Designing a minibinder against a Suipraeoptans intestinalis C_GCAxxG_C_C family protein

A phenylalanine near the target's C-terminus stands out at this site, lying among other hydrophobic side chains with acidic residues on either flank. The target is a C_GCAxxG_C_C family protein from Suipraeoptans intestinalis, and the binder is a 92-residue helical miniprotein. All structures and binding outcomes here are computed, not measured.

Target sequence: MHTQTPPDLSTIVELFQHGVGCAQIVTGEFSEETGLSRQQLRKLGGAFDGGMGRGESCGAVIGALAVLGLVYGHSDVDEGKQKALLMEKSRKFQEKFCETYSSCLCRQILGYDLSKDEEAAIIFEKGLLFQLCPRVVSDSIAILKEILEEP

Starting binder: DGDGDKEEKFARDAKIIRRVLRRFKEEIEKNPRLKEKGKRKMDEMLEALDRLLSGDFDSREAKRFLREFKQVMWAISALVFLDLLRERRERR

Predicted structure:
């Protein structure tokens, strides 16, 4: 069994610098659990990223939900039990995430709305993106690992 | 007039944006790795902002400037943050 810890904050920031978004980083850490390569997971996660510095919220949450879909989801032929399990796991993830961050919305986590130009300037001035987003990614990975280890 | 409102809003936002650009220019000047290219980009952004405020207001150019501002600040903020992390590790 391959055990993984979340990447450290500097690694996450270096990934951001090279264009790897929040959702891509989260999905890419779950190759063993999903049976997909990191490359495949990063490609999948890229569709959910709002792009670094472009005001998208919840990329880390969306990435985590995508991993849950790959692990617990059904492929159209299964009954409602698999769908119900997926939705239960999704709810648990979001509940645990909101215990720390009070919201799954980026603008509420940051306290400012990155899509508003004057608030984006304040976000950059205060360093909020890099003080918060790498930790949000790291915490999302940790929460997801806890959920995937549950029966 | 819709354009008058947009111009007034941009002028208000420009005060904050100019402050942020000047602050990051100071941070860049302290960092030999970033000094030349980063300083030139900050100067270019400050000059572009001054042109937008001093001439006939062009909302398309203002939107383009704001998009570029966000992209530049994202890139520079990441580099500054990584450098701060590197400094803390080297001092330990």
């Amino acid at each position: 069994m391959h055990t993984q810890t979340p990447p450290d904050l500097s690694t996450i920031v270096e990934l951001f610098q090279h264009g790897v978004g929040c959702a891509q980083i989260v999905t890419g850490e779950f190759s063993e659990e999903t049976g997909l390569s990191r490359q495949q997971l990063r490609k999948l996660g890229g569709a959910f990223d709002g792009g670094m510095g472009r005001g998208e919220s919840c990329g880390a949450v969306i990435g985590a939900l995508a991993v849950l879909g790959l692990v617990y989801g059904h492929s159209d032929v299964d009954e409602g039990k698999q769908k119900a399990l997926l939705m239960e796991k999704s709810r648990k993830f979001q509940e645990k995430f909101c215990e720390t961050y009070s919201s799954c919305l980026c603008r509420q986590i940051l306290g400012y709305d990155l899509s508003k130009d004057e608030e984006a300037a304040i976000i950059f001035e205060k360093g909020l993106l890099f003080q918060l987003c790498p930790r949000v990614v790291s915490d999302s990975i940790a929460i997801l690992k806890e959920i995937l280890e549950e029966p | 007039d819709g354009d008058g409102d947009k111009e007034e809003k941009f002028a208000r936002d420009a005060k904050i944006i100019r402050r942020v650009l000047r602050r990051f220019k100071e941070e860049i000047e302290k960092n030999p790795r970033l000094k030349e290219k980063g300083k030139r980009k900050m100067d270019e952004m400050l000059e572009a902002l001054d042109r937008l405020l001093s001439g006939d207001f062009d909302s398309r150019e203002a939107k383009r400037f704001l998009r570029e501002f966000k992209q530049v600040m994202w890139a520079i903020s990441a580099l500054v943050f990584l450098d701060l992390l590197r400094e803390r590790r080297e001092r330990r």

That phenylalanine is the target's Phe130. The binder faces the site with helices 1 and 3. Every mutation is in the binder, and each candidate is made from and compared with the template, meaning the best design so far.

Candidate 1. After Asp13 to Asn and Met73 to Tyr, predicted binding is far worse than the template's. In the template, Asp13 on helix 1 sits near the like charges of target Asp117 and Glu118, while Met73 on helix 3 rests against target Phe124. A rigid tyrosine may not fit where methionine does, but the model finds no reliable complex, and neither mutation is isolated.

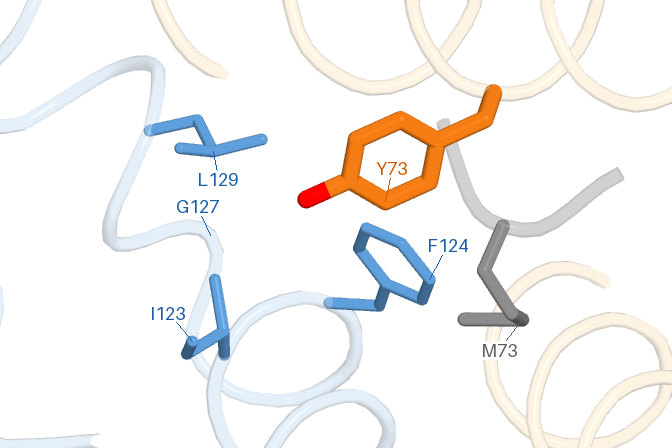
Met73 to Tyr near target Phe124 and Leu129, with the old side chain gray, the new one orange and target residues blue. Here and below, any dashes link polar atoms that lie close in one sampled model; the text goes by what most predictions agree on, which may be fewer bonds.

Candidate 2. Phe81 to Met is a predicted gain for binding. This helix 3 position keeps its contacts with target Val13 and Phe130 and now also reaches Gln131. Elsewhere, binder Trp74 meets target Phe124, and binder Leu85 meets target Leu9. A flexible hydrophobic chain probably lets the helix settle better than a ring does. This becomes the template.

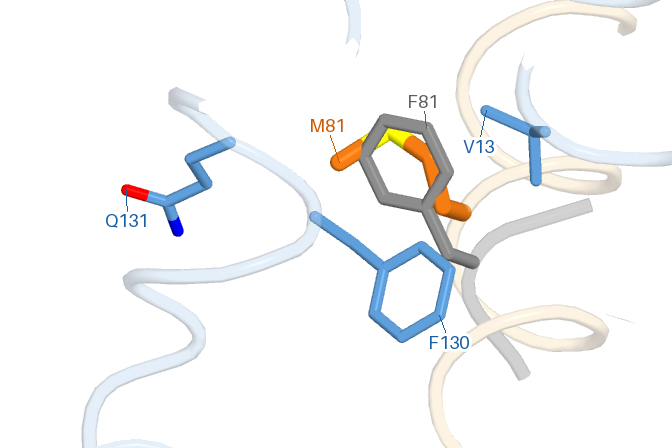
Phe81 to Met with target Val13, Phe130 and Gln131.

Candidate 3. For Arg19 to Ser with Arg89 to Phe, the predicted change in binding is a large decrease. Arg19 on helix 1 forms a salt bridge with target Glu125, and Arg89, late in helix 3, hydrogen-bonds to target Ser10. The replacements are poorly equipped for these polar jobs, which may be why no dependable docking emerges.

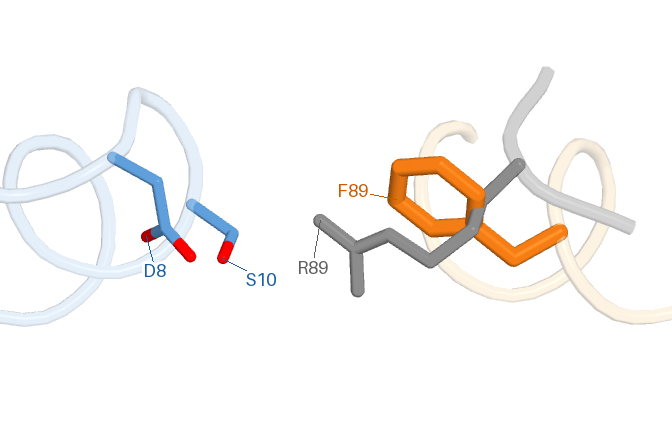
Arg89 to Phe with target Asp8 and Ser10.

Candidate 4. With Phe24 to Leu, Met81 to Glu and Leu82 to Met, binding is expected to fall far below the template's. The original residues touch target Phe124, the Val13/Phe130 patch and the Ser10/Val13/Glu14 stretch, respectively. A carboxylate against that hydrophobic patch is a plausible culprit, although the placement is too uncertain to check.

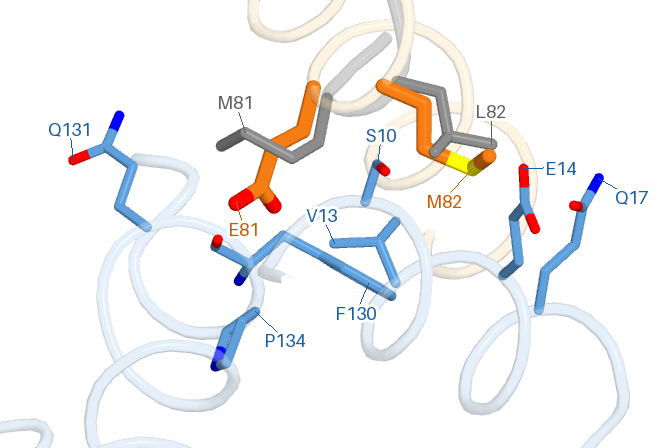
Leu82 to Met and Met81 to Glu, laid onto the earlier design's pose, near target Ser10, Val13, Glu14 and Phe130.

Candidate 5. Leu85 to Arg is a large predicted loss. Leucine on helix 3 lies against target Leu9 and Ser10, whereas arginine only grazes them. Binder Arg23 also loses its salt bridge to target Glu125, and binder Trp74 leaves target Met52. The spot appears to need a nonpolar surface, and disturbing it may shift the whole binder.

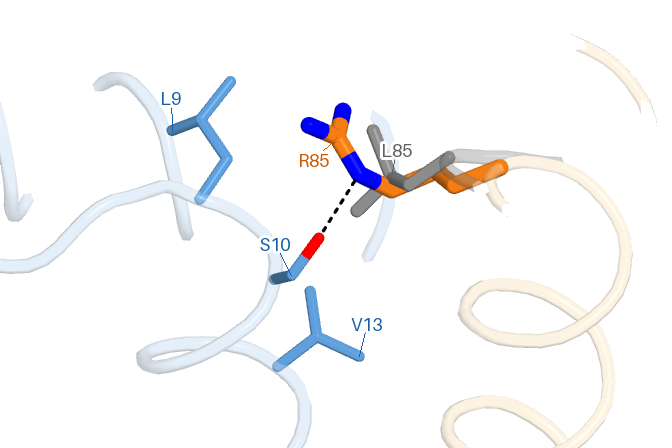
Leu85 to Arg with target Leu9, Ser10 and Val13.

Candidate 6. Asp13 to Asn with Ile16 to Asp gives a decrease in computed binding. Asn13 removes a like-charge clash while still touching target Glu118. However, Asp16 puts a new negative charge near that same glutamate and drops isoleucine's light contact with target Ile122. The pair may simply relocate the repulsion.

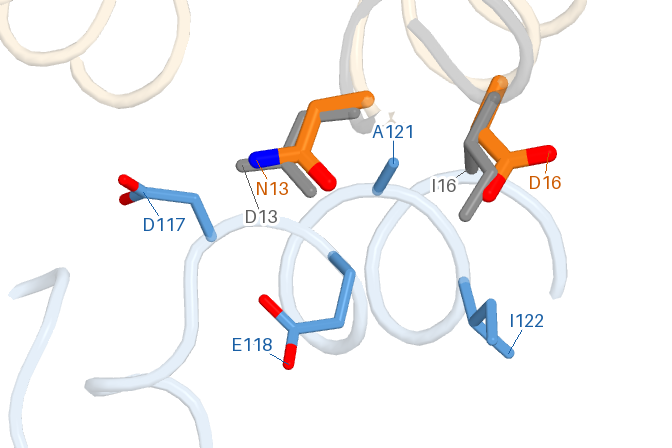
Asp13 to Asn and Ile16 to Asp with target Asp117, Glu118, Ala121 and Ile122.

Candidate 7. After Val20 to Tyr, Ala78 to Val and Leu79 to Asn, modelled binding is much worse than the template's. Val20 fits against target Ala121 and Glu125, Ala78 fits against target Gln17 and Phe130, and Leu79 brushes target Gln17. Enlarging two small interface residues could prop the helices away, but there is no trustworthy structure to confirm it.

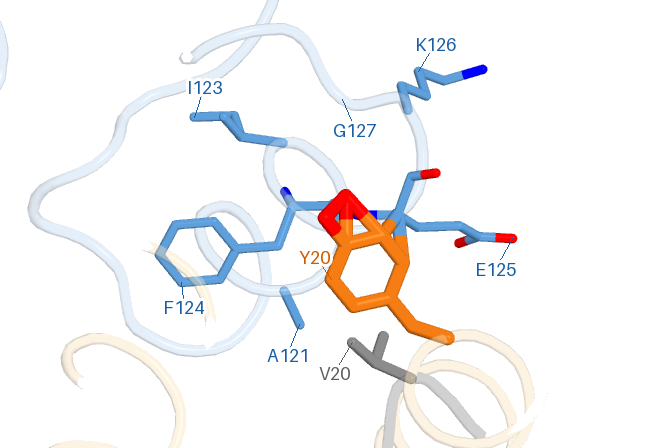
Val20 to Tyr near target Ala121, Phe124 and Glu125.

Candidate 8. Lys70 to His with Met81 to Arg is a loss for predicted binding. On helix 3, His70 offers target Asp117 a hydrogen bond in place of a salt bridge and no longer touches target Phe124. Arg81 keeps target Val13 and Phe130 and bonds to the latter's backbone, but brings its charge near target Arg135. Either electrostatic change could account for the drop.

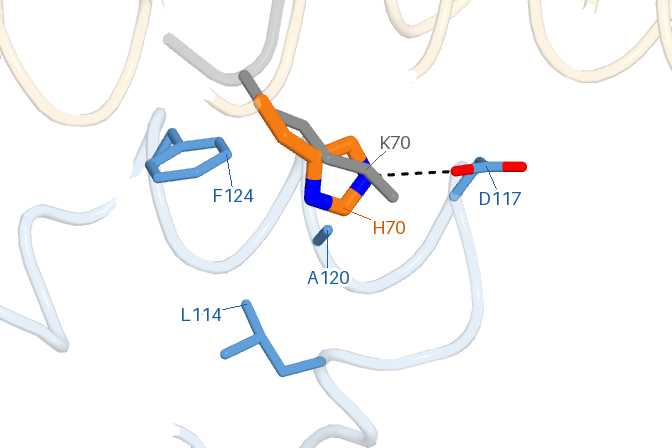
Lys70 to His with target Leu114, Asp117, Ala120 and Phe124.

Candidate 9. For Leu82 to Ala, the computed change in binding is a decrease. Leucine covers target Ser10, Val13 and Glu14, while alanine only skims target Val13 and Gln17. Neighbouring binder residues find some new contacts, but those gained in candidate 2 disappear. Helix 3 seems to need bulk here to stay seated.

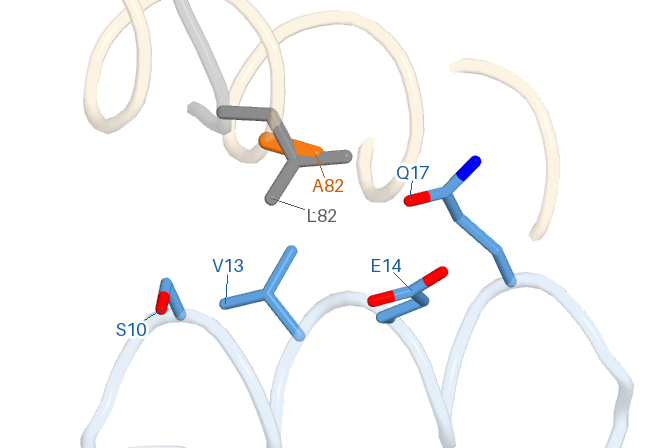
Leu82 to Ala with target Ser10, Val13, Glu14 and Gln17.

Candidate 10. After Asp13 to Thr and Trp74 to Tyr, predicted binding is better than the template's. Thr13 nestles against target Asp117 and Glu118 without aspartate's repulsion. Tyr74 on helix 3 gives up target Met52 but keeps target Phe16, Phe124, Leu129 and Phe130, including a hydrogen bond to the Phe16 backbone. Binder Lys9 loses its salt bridge to target Glu118. Charge relief, a better ring fit or both may help, and both mutations join the template.

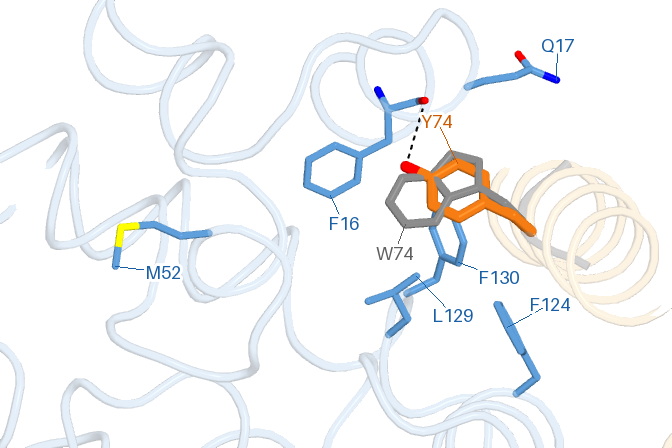
Trp74 to Tyr with target Phe16, Met52, Phe124, Leu129 and Phe130.

Candidate 11. Tyr74 to Asn is a predicted loss for binding. Asparagine touches only target Met52 and Phe124, losing Phe16, Leu129, Phe130 and the backbone hydrogen bond. Since both tryptophan and tyrosine span this hydrophobic cluster, a large aromatic ring is probably what it needs.

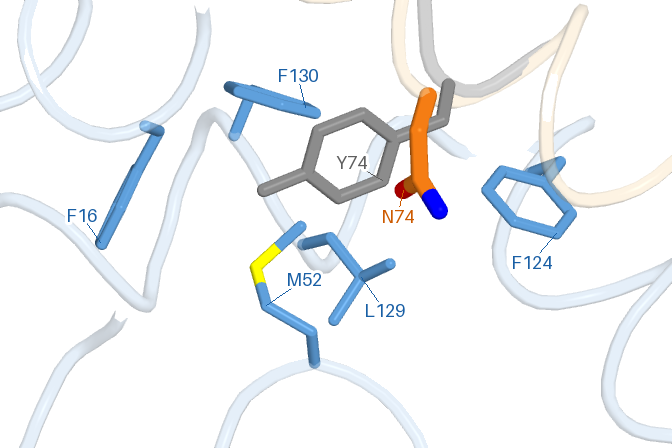
Tyr74 to Asn with target Phe16, Met52, Phe124, Leu129 and Phe130.

Candidate 12. Arg23 to Lys, Lys70 to Arg and Leu79 to Gln together give an increase in predicted binding. Lys23 trades a salt bridge with target Glu125 for a hydrogen bond to its backbone. Arg70 leaves target Phe124 but keeps the bridge to Asp117, and its guanidinium can also bond to the backbone of the target's Leu114 and Ser115 loop. Gln79 turns a faint contact with target Gln17 into a hydrogen bond, and binder Arg86 gains a bridge to target Glu14. Better polar pairing is a likely explanation, though no single mutation can take the credit. All three enter the template.

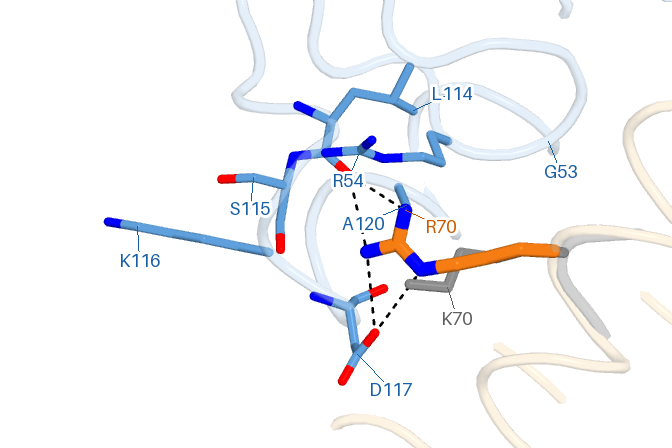
Lys70 to Arg with target Leu114, Ser115, Lys116 and Asp117.

Candidate 13. After Arg86 to Asn, modelled binding is on par with the template's. This helix 3 position loses its salt bridge to target Glu14 and just grazes target Ser10, while binder Arg89 regains a hydrogen bond to Ser10. The bridge may be worth little, or the new bond may offset it. The template stays.

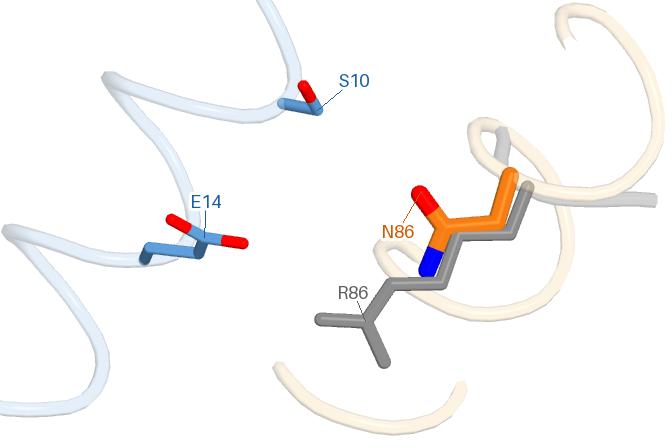
Arg86 to Asn with target Ser10 and Glu14.

Candidate 14. Val20 to Ala, Asp43 to Glu and Leu85 to Phe are together predicted to be binding-neutral. Ala20 still touches target Glu125, and position 43 on helix 2 has no steady target contact either way. Phe85 covers target Leu9 and Ser10 as leucine does, consistent with a nonpolar preference there. The template is unchanged.

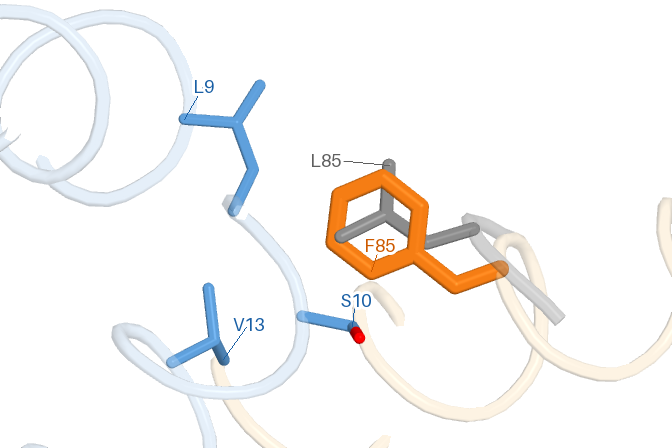
Leu85 to Phe with target Leu9, Ser10 and Val13.

Candidate 15. For Glu7 to Ala, Ile17 to Ala and Ser59 to Leu, the computed change in binding is essentially none. Positions 7 and 59 make no lasting target contact, and position 17 on helix 1 only brushes target Ala121 before and after. Such peripheral positions presumably have little influence, and the mutations are not kept.

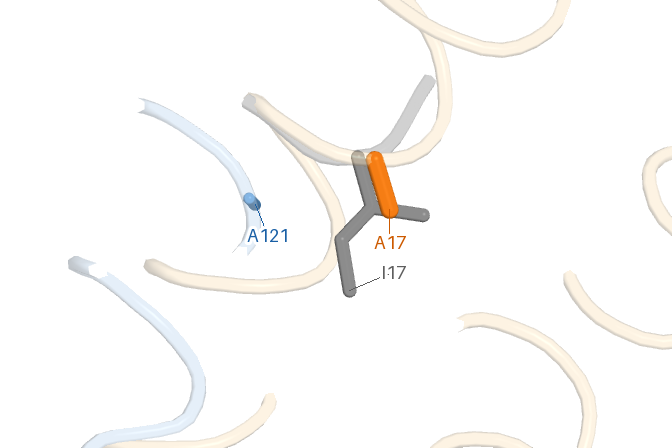
Ile17 to Ala with target Ala121.

Candidate 16. With Ile16 to Val and Leu85 to Phe, expected binding matches the template's. The shorter Val16 keeps target Glu118 and Ala121 but loses Ile122, while Phe85 again holds target Leu9 and Ser10. Binder Arg86 and Arg89 lose their salt bridges, suggesting these are not essential. Neither mutation is carried forward.

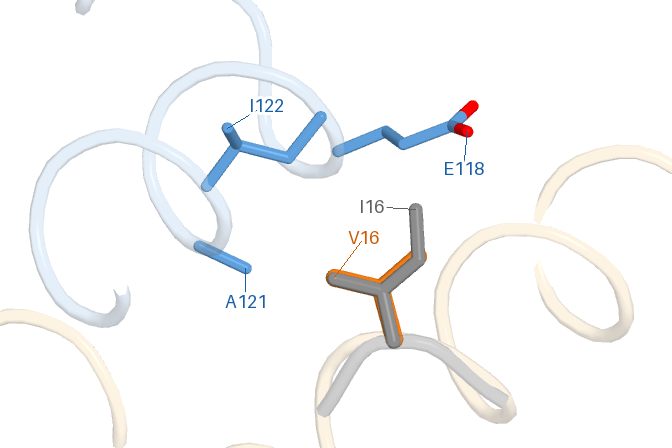
Ile16 to Val with target Glu118, Ala121 and Ile122.

The best design overall is candidate 12, which carries Asp13 to Thr, Arg23 to Lys, Lys70 to Arg, Trp74 to Tyr, Leu79 to Gln and Phe81 to Met. Its interface is modelled confidently, and its predicted binding is far better than the starting binder's.

Final binder: DGDGDKEEKFARTAKIIRRVLRKFKEEIEKNPRLKEKGKRKMDEMLEALDRLLSGDFDSREAKRFLREFRQVMYAISAQVMLDLLRERRERR

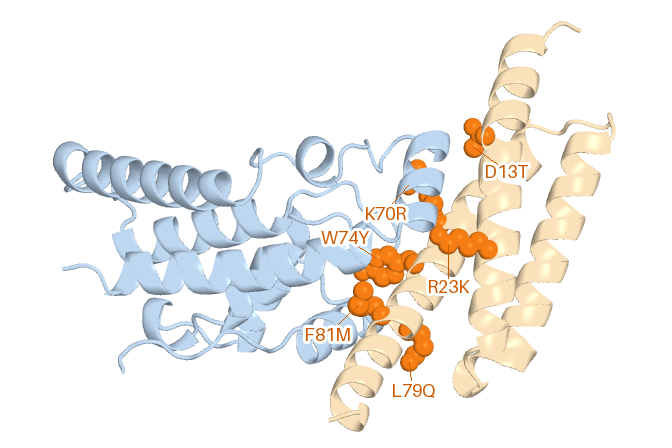
The whole final complex, with the target pale blue, the binder pale orange and side chains that differ from the start as orange spheres.

So what does this target want? The predictions favor a hydrophobic face on binder helix 3. That means an aromatic at 74 for the target's Phe16/Phe124/Leu129/Phe130 cluster, methionine at 81 against target Val13 and Phe130, leucine's bulk at 82, and leucine or phenylalanine at 85 against target Leu9.

Around that core, with less certainty because the mutations come in groups, they favor binder Arg70 at target Asp117, Gln79 at target Gln17, and Arg19 and Lys23 at target Glu125. Neutral residues suit binder positions 13 and 16, and small ones suit 20 and 78.

The predictions disfavor shrinking binder positions 74 or 82 and placing arginine at 85. More tentatively, they argue against a charge at 81 or acidic residues facing target Asp117 and Glu118.